Target, the anti-sigma regulatory factor (Ser/Thr protein kinase) from Lentzea: MQNVAGIRRLARLALSGVPDDDLEDILLVVTELVSNAFDHGRSPRWMRLYLTLAPFAVRCEVDDTAPELPVLGKSRLGGFRGRGMVLVDQLATSWGAARGDGYKTVWAQFNREGSR

Starting nanobody, numbered sequentially along the chain: QVQLVESGGGLVQAGGSLRLSCAASGFTFPVWRMEWYRQAPGKEREGVALIFADGHGTRYADSVKGRFTISRDNAKNTVYLQMNSLKPEDTAVYYCNVEVPLTAYVSVFYWGQGTQVTVSA

All structures and binding outcomes here were predicted by computation, and none was tested experimentally.

## Candidate 1: Y105F

The model indicated that Y105F, in CDR3, left the interface intact. Phe105 lost the tyrosine's contact with target Met1 but still packed on target Trp46 and made the backbone hydrogen bond to Met47. The hydroxyl appeared dispensable. The starting design remained the parent.

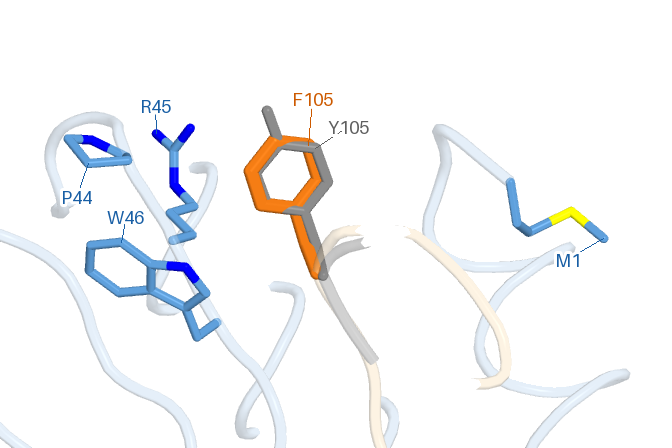
Y105F near target Met1 and Trp46, with the old side chain gray, the new one orange and target residues blue. Here and below, any dashes link polar atoms that lie close in one sampled model; the text counts only contacts that most of the models share.

## Candidate 2: L102V, V108R, Y110V

The CDR3 variant L102V/V108R/Y110V was predicted to bind far less strongly than the parent. No reliable pose emerged, and it was dropped. In the parent, Leu102 only grazed the target, Val108 packed on target Ala14 and Leu49, and Tyr110 hydrogen-bonded to the Ala14 backbone and packed on Leu51. A charge in that nonpolar patch or the loss of the tyrosine could each have been responsible.

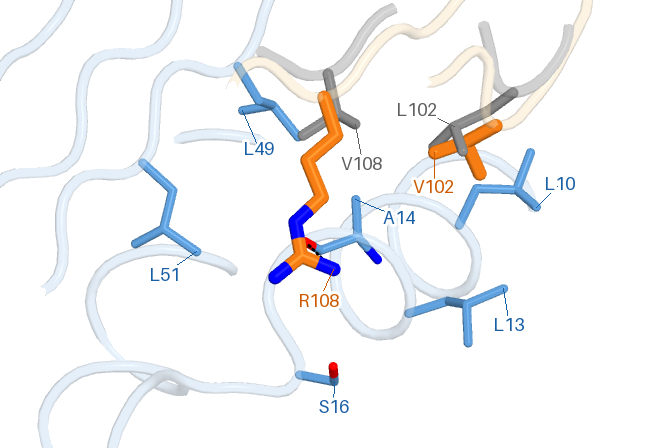
V108R and L102V near target Leu10, Ala14, Leu49 and Leu51.

## Candidate 3: L102F

When L102F was introduced, predicted binding stayed about the same. Where leucine had brushed target Leu10 and Ala14, the larger ring packed on both and on Leu13. Binder Trp111 also gained contact with target Thr52. The extra packing brought no evident benefit, and the parent was kept.

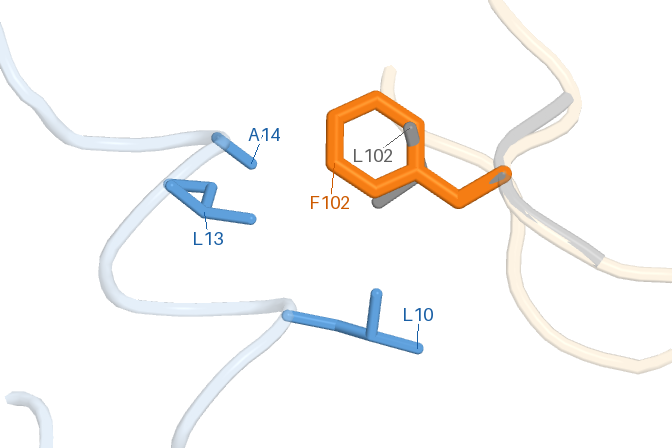
L102F beside target Leu10, Leu13 and Ala14.

## Candidate 4: F109D

Relative to the parent, F109D sharply lowered predicted affinity and was discarded. Phe109 had packed on target Arg48 and Tyr50 while its backbone hydrogen-bonded to Leu49 and Leu51, as in a β-sheet pairing. Aspartate gave no dependable pose, despite the nearby arginine. It probably failed to replace the ring's packing, and it is also a poor strand former.

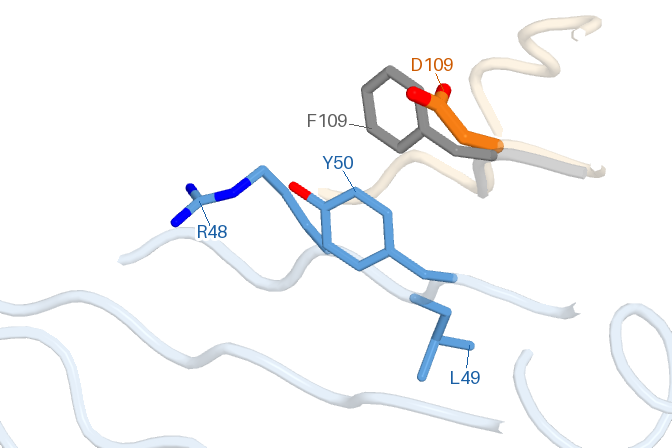
F109D beside target Arg48, Leu49 and Tyr50.

## Candidate 5: Y105M

In the model, Y105M preserved the strength of the interface. Like phenylalanine, methionine gave up target Met1 but kept the Trp46 packing and the Met47 backbone bond, while binder Trp111 picked up target Thr52. An aromatic ring seemed unnecessary at 105. The parent stood.

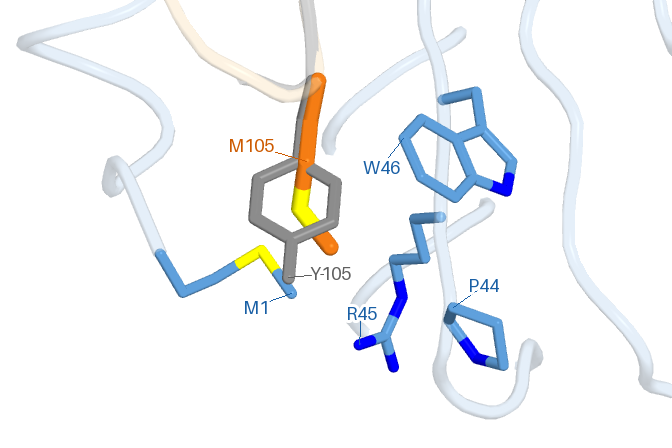
Y105M near target Met1 and Trp46.

## Candidate 6: A104Y, Y105F, Y110A

The A104Y/Y105F/Y110A variant was computed to bind much more weakly than the parent. It had no credible pose and was set aside. Y105F alone had been tolerated, so suspicion fell on added bulk at 104, where alanine had just reached target Trp46, or on removing Tyr110 from target Ala14 and Leu51.

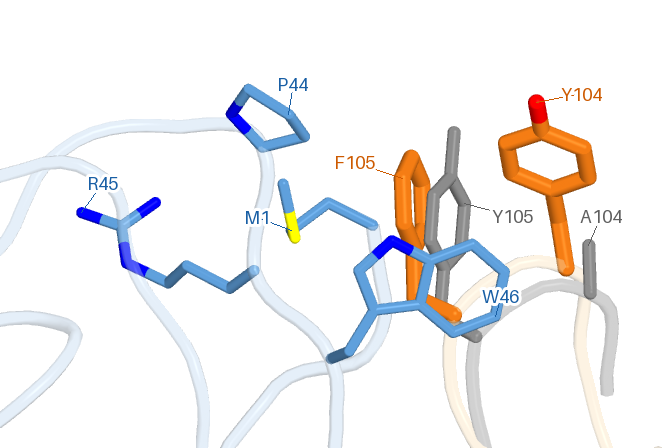
Y105F and A104Y near target Arg45 and Trp46.

## Candidate 7: V108I

With V108I in place, expected binding hardly changed. Isoleucine packed on target Ala14 and Leu49 as valine had, so the extra carbon found no new partner. In the binder's framework, Trp111 gained target Thr52 and Gln113 lost its hydrogen bond to the target's Ala54 backbone. Valine was retained.

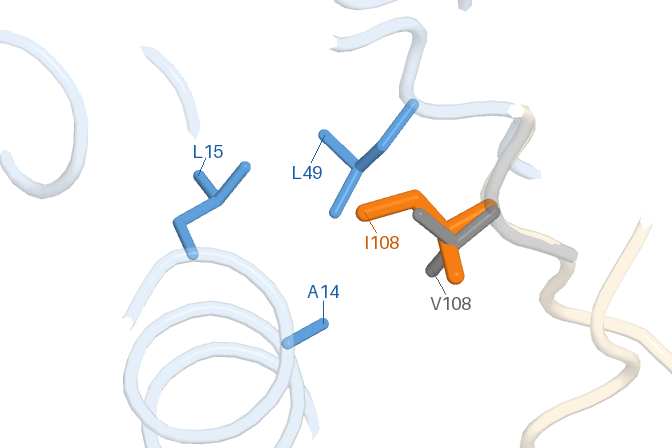
V108I beside target Ala14, Leu15 and Leu49.

## Candidate 8: Y105R, V106M

Against the parent, Y105R with V106M raised predicted affinity. Arg105 lost target Met1 but held Trp46 and the Met47 backbone bond. Val106 had touched only target Met47, whereas Met106 also reached Ile7, Leu10 and Ala11 on the target's helix. A long, flexible, nonpolar side chain bridging strand and helix was a plausible explanation, though neither substitution was tested alone. This became the parent.

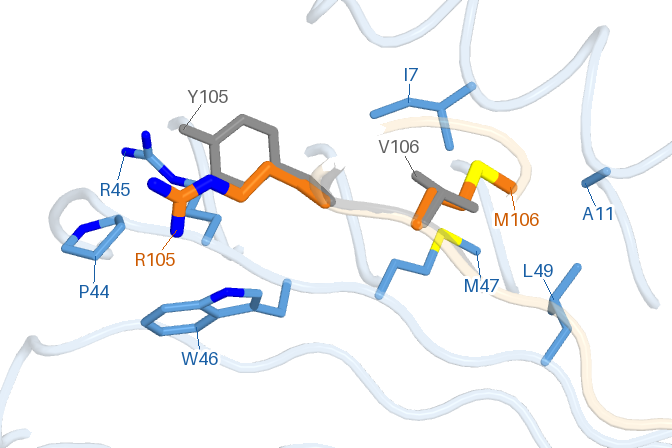
Y105R and V106M among target Ile7, Ala11, Trp46 and Met47.

## Candidate 9: P101K

According to the model, P101K strengthened the interface, and it was carried forward. Neither proline nor lysine at this CDR3 position made lasting contact with the target, so contacts did not explain the gain. Removing proline may have let the loop settle more favorably.

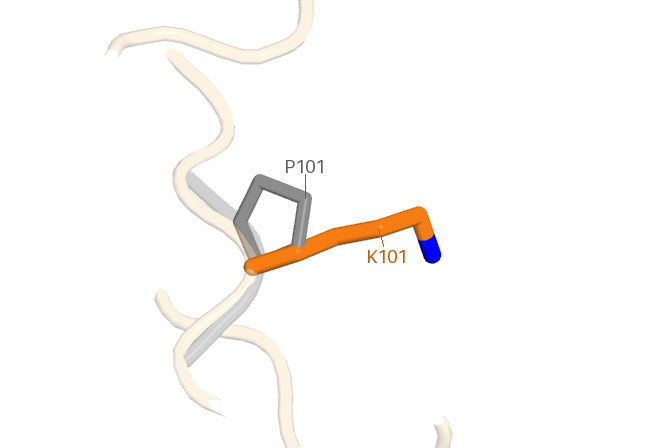
P101K, with no target residue close enough to be drawn.

## Candidate 10: T103S, S107D

The CDR3 variant T103S/S107D was predicted to bind less strongly than the parent and was rejected. Thr103 had packed on target Met1, whereas serine only skimmed Leu10. Asp107 kept the backbone bonds to target Met47 and Leu49 and added a hydrogen bond to Trp46. Lost packing, or the cost of desolvating a carboxylate, may have outweighed that bond.

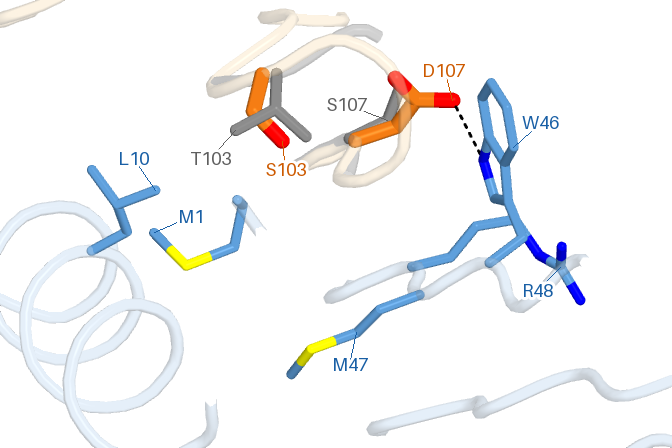
S107D and T103S near target Met1, Leu10, Trp46 and Met47.

## Candidate 11: F29L, L102N, V108A

When F29L, L102N and V108A were introduced, predicted binding weakened greatly. In CDR1, Phe29 had covered target Leu10 and Leu13, but leucine met Ala14 instead. Asn102 still touched target Leu10, now with a polar group, and Ala108 scarcely reached Ala14 and Leu49. Binder Met106 also lost target Ile7 and Ala11. Thinner nonpolar cover of the helix was a likely cause, and the parent was kept.

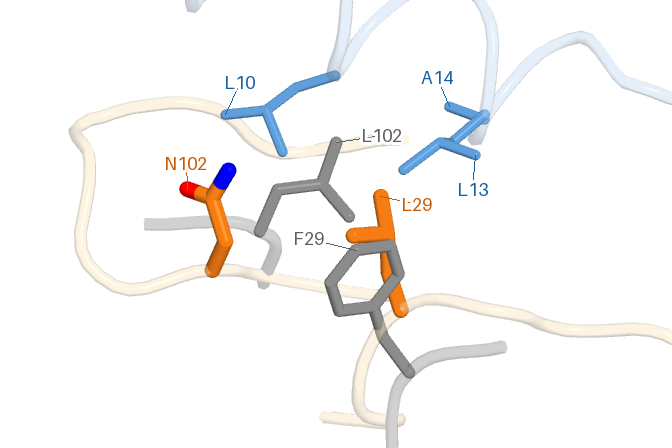
F29L and L102N beside target Leu10, Leu13 and Ala14.

## Candidate 12: Y110W

Compared with the parent, Y110W lowered computed affinity. Tryptophan kept target Leu51 and added Leu53, but lost the hydrogen bond to the Ala14 backbone. That bond apparently mattered more than a larger ring, and Tyr110 stayed.

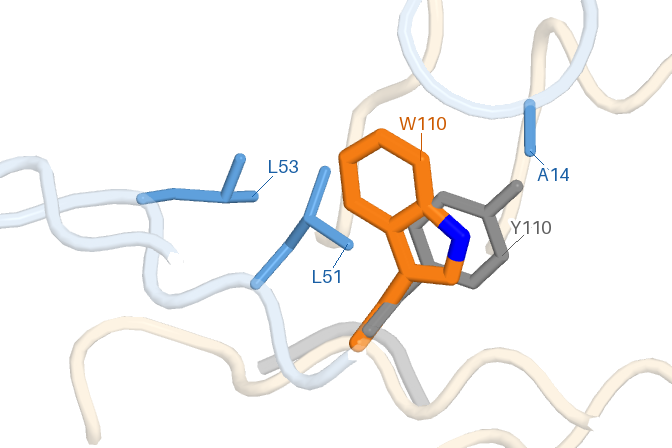
Y110W near target Ala14, Leu51 and Leu53.

## Candidate 13: V108A

The model found that V108A alone left the interface about as strong. Alanine gave up most of valine's packing on target Ala14 and Leu49, while binder Leu102 gained contact with Ala14, perhaps compensating. This pointed to F29L, L102N or the combination as the trouble in candidate 11. The parent was unchanged.

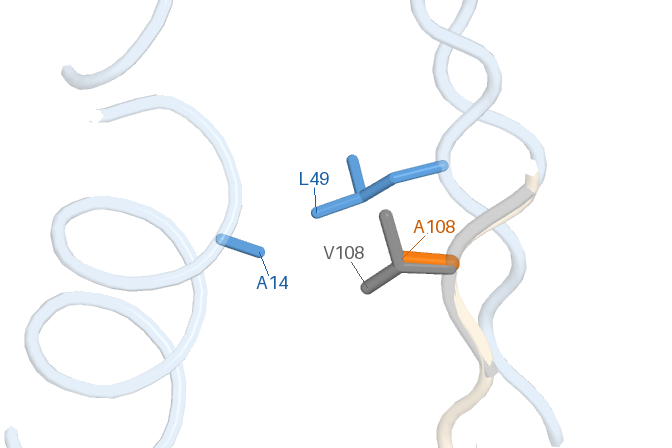
V108A beside target Ala14 and Leu49.

## Candidate 14: D54E, M106I

The D54E/M106I variant was expected to bind about as strongly as the parent. Position 54, in CDR2, stayed clear of the target. Ile106 kept target Ile7 and Met47 but lost Leu10 and Ala11, and binder Leu102 again gained Ala14. Methionine's full reach seemed not to be essential. Neither substitution was adopted.

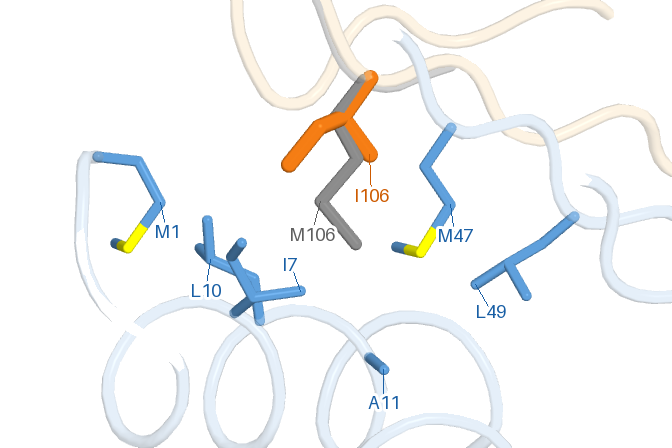
M106I among target Ile7, Leu10, Ala11 and Met47.

## Candidate 15: F29Y

With F29Y introduced, predicted binding held level. Tyrosine kept target Leu13 but lost Leu10, and binder Gln113 traded packing on target Ala54 for a hydrogen bond to the Leu53 backbone. Keeping an aromatic ring on the helix appeared sufficient. Phe29 was retained.

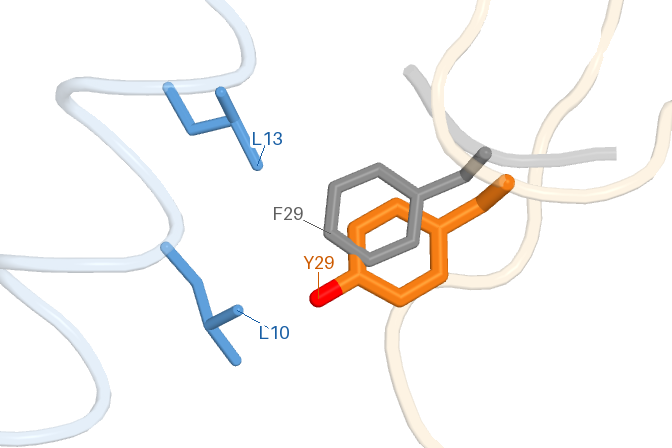
F29Y beside target Leu10 and Leu13.

## Candidate 16: F29S, L102I, F109V

Taking the parent as baseline, F29S, L102I and F109V lowered predicted affinity. Ser29 lost target Leu10 and Leu13, while Ile102 packed on Leu10 as leucine had. Val109 preserved the backbone bonds and target Tyr50 but lost Arg48, and binder Met106 lost target Ile7. Removal of the aromatic rings was the likeliest cause, though their shares could not be separated. The candidate was dropped.

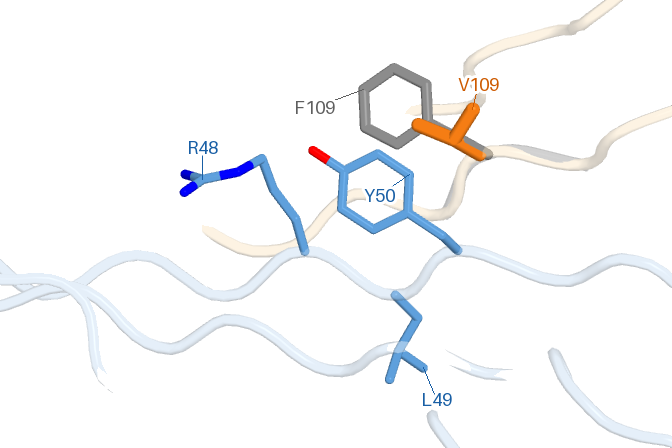
F109V beside target Arg48, Leu49 and Tyr50.

## Candidate 17: T28L, V48A, V108A

In the model, T28L, V48A and V108A together strengthened the interface. Thr28, in CDR1, had made no stable contact, but leucine packed on target Leu13. Binder framework position 48 touched the target in neither form, and Ala108 again only grazed target Ala14 and Leu49. Since V108A alone had been neutral, the new leucine contact was the simplest explanation, though an indirect effect of V48A remained possible. All three entered the parent.

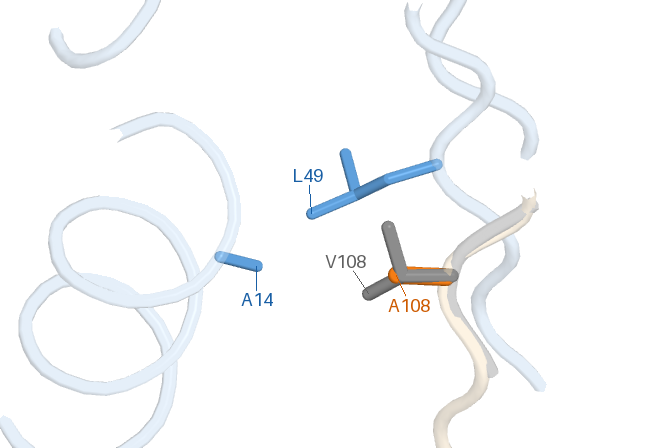
V108A beside target Ala14 and Leu49.

## Candidate 18: L28E, L102N, R105Y

The L28E/L102N/R105Y variant was predicted to bind far more weakly than the parent and was rejected. Glu28 lost target Leu13, and Asn102 kept only a trace of leucine's contact with Ala14. Tyr105 held the Met47 backbone bond but left target Trp46 to pack on Gln2, Ile7 and Leu10, hydrogen-bonding to Gln2. Binder Phe29 came off the helix, and Met106 exchanged target Ile7 for Leu49. Polar groups at 28 and 102 probably suited the nonpolar helix poorly, but the reversion at 105 may have contributed.

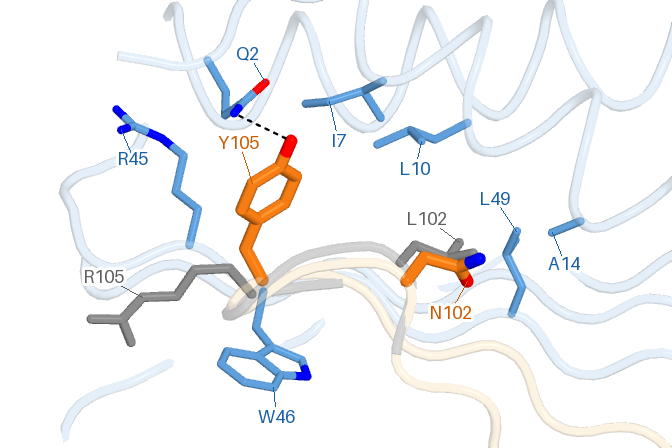
R105Y and L102N near target Gln2, Ile7, Leu10, Ala14 and Trp46.

## Final design and target preferences

Candidate 17 was the best overall, carrying T28L, V48A, P101K, Y105R, V106M and V108A. It was predicted to bind far better than the starting design, with moderate confidence in the modelled interface.

Final sequence: QVQLVESGGGLVQAGGSLRLSCAASGFLFPVWRMEWYRQAPGKEREGAALIFADGHGTRYADSVKGRFTISRDNAKNTVYLQMNSLKPEDTAVYYCNVEVKLTARMSAFYWGQGTQVTVSA

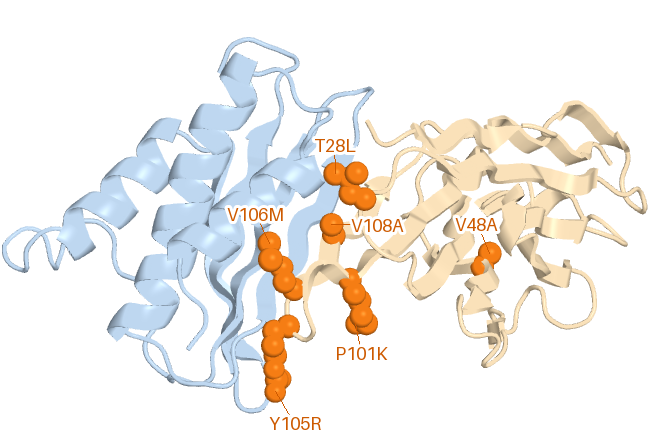
The final complex, with the target pale blue, the binder pale orange and side chains that differ from the start as orange spheres.

The predictions favored a binder whose residues 105, 107, 109 and 111 paired through their backbones with the target strand at Met47, Leu49 and Leu51. Along this stretch, they favored phenylalanine at 109, against target Arg48 and Tyr50, and tyrosine at 110, bonding to the Ala14 backbone and packing on Leu51. Position 105 accepted varied long or aromatic side chains against target Trp46, and 108 accepted alanine, valine or isoleucine.

The neighboring target helix, from Ile7 to Ala14, favored nonpolar cover: leucine at binder position 28, an aromatic ring at 29, leucine or phenylalanine at 102, and methionine or isoleucine at 106. Lysine was preferred to proline at 101, without any steady contact.

The predictions argued against aspartate at 109 and tryptophan at 110. On the weaker evidence of combined substitutions, they also disfavored small residues at 110, aspartate at 107, arginine at 108, loss of the ring at 29, and polar side chains at 28 or 102.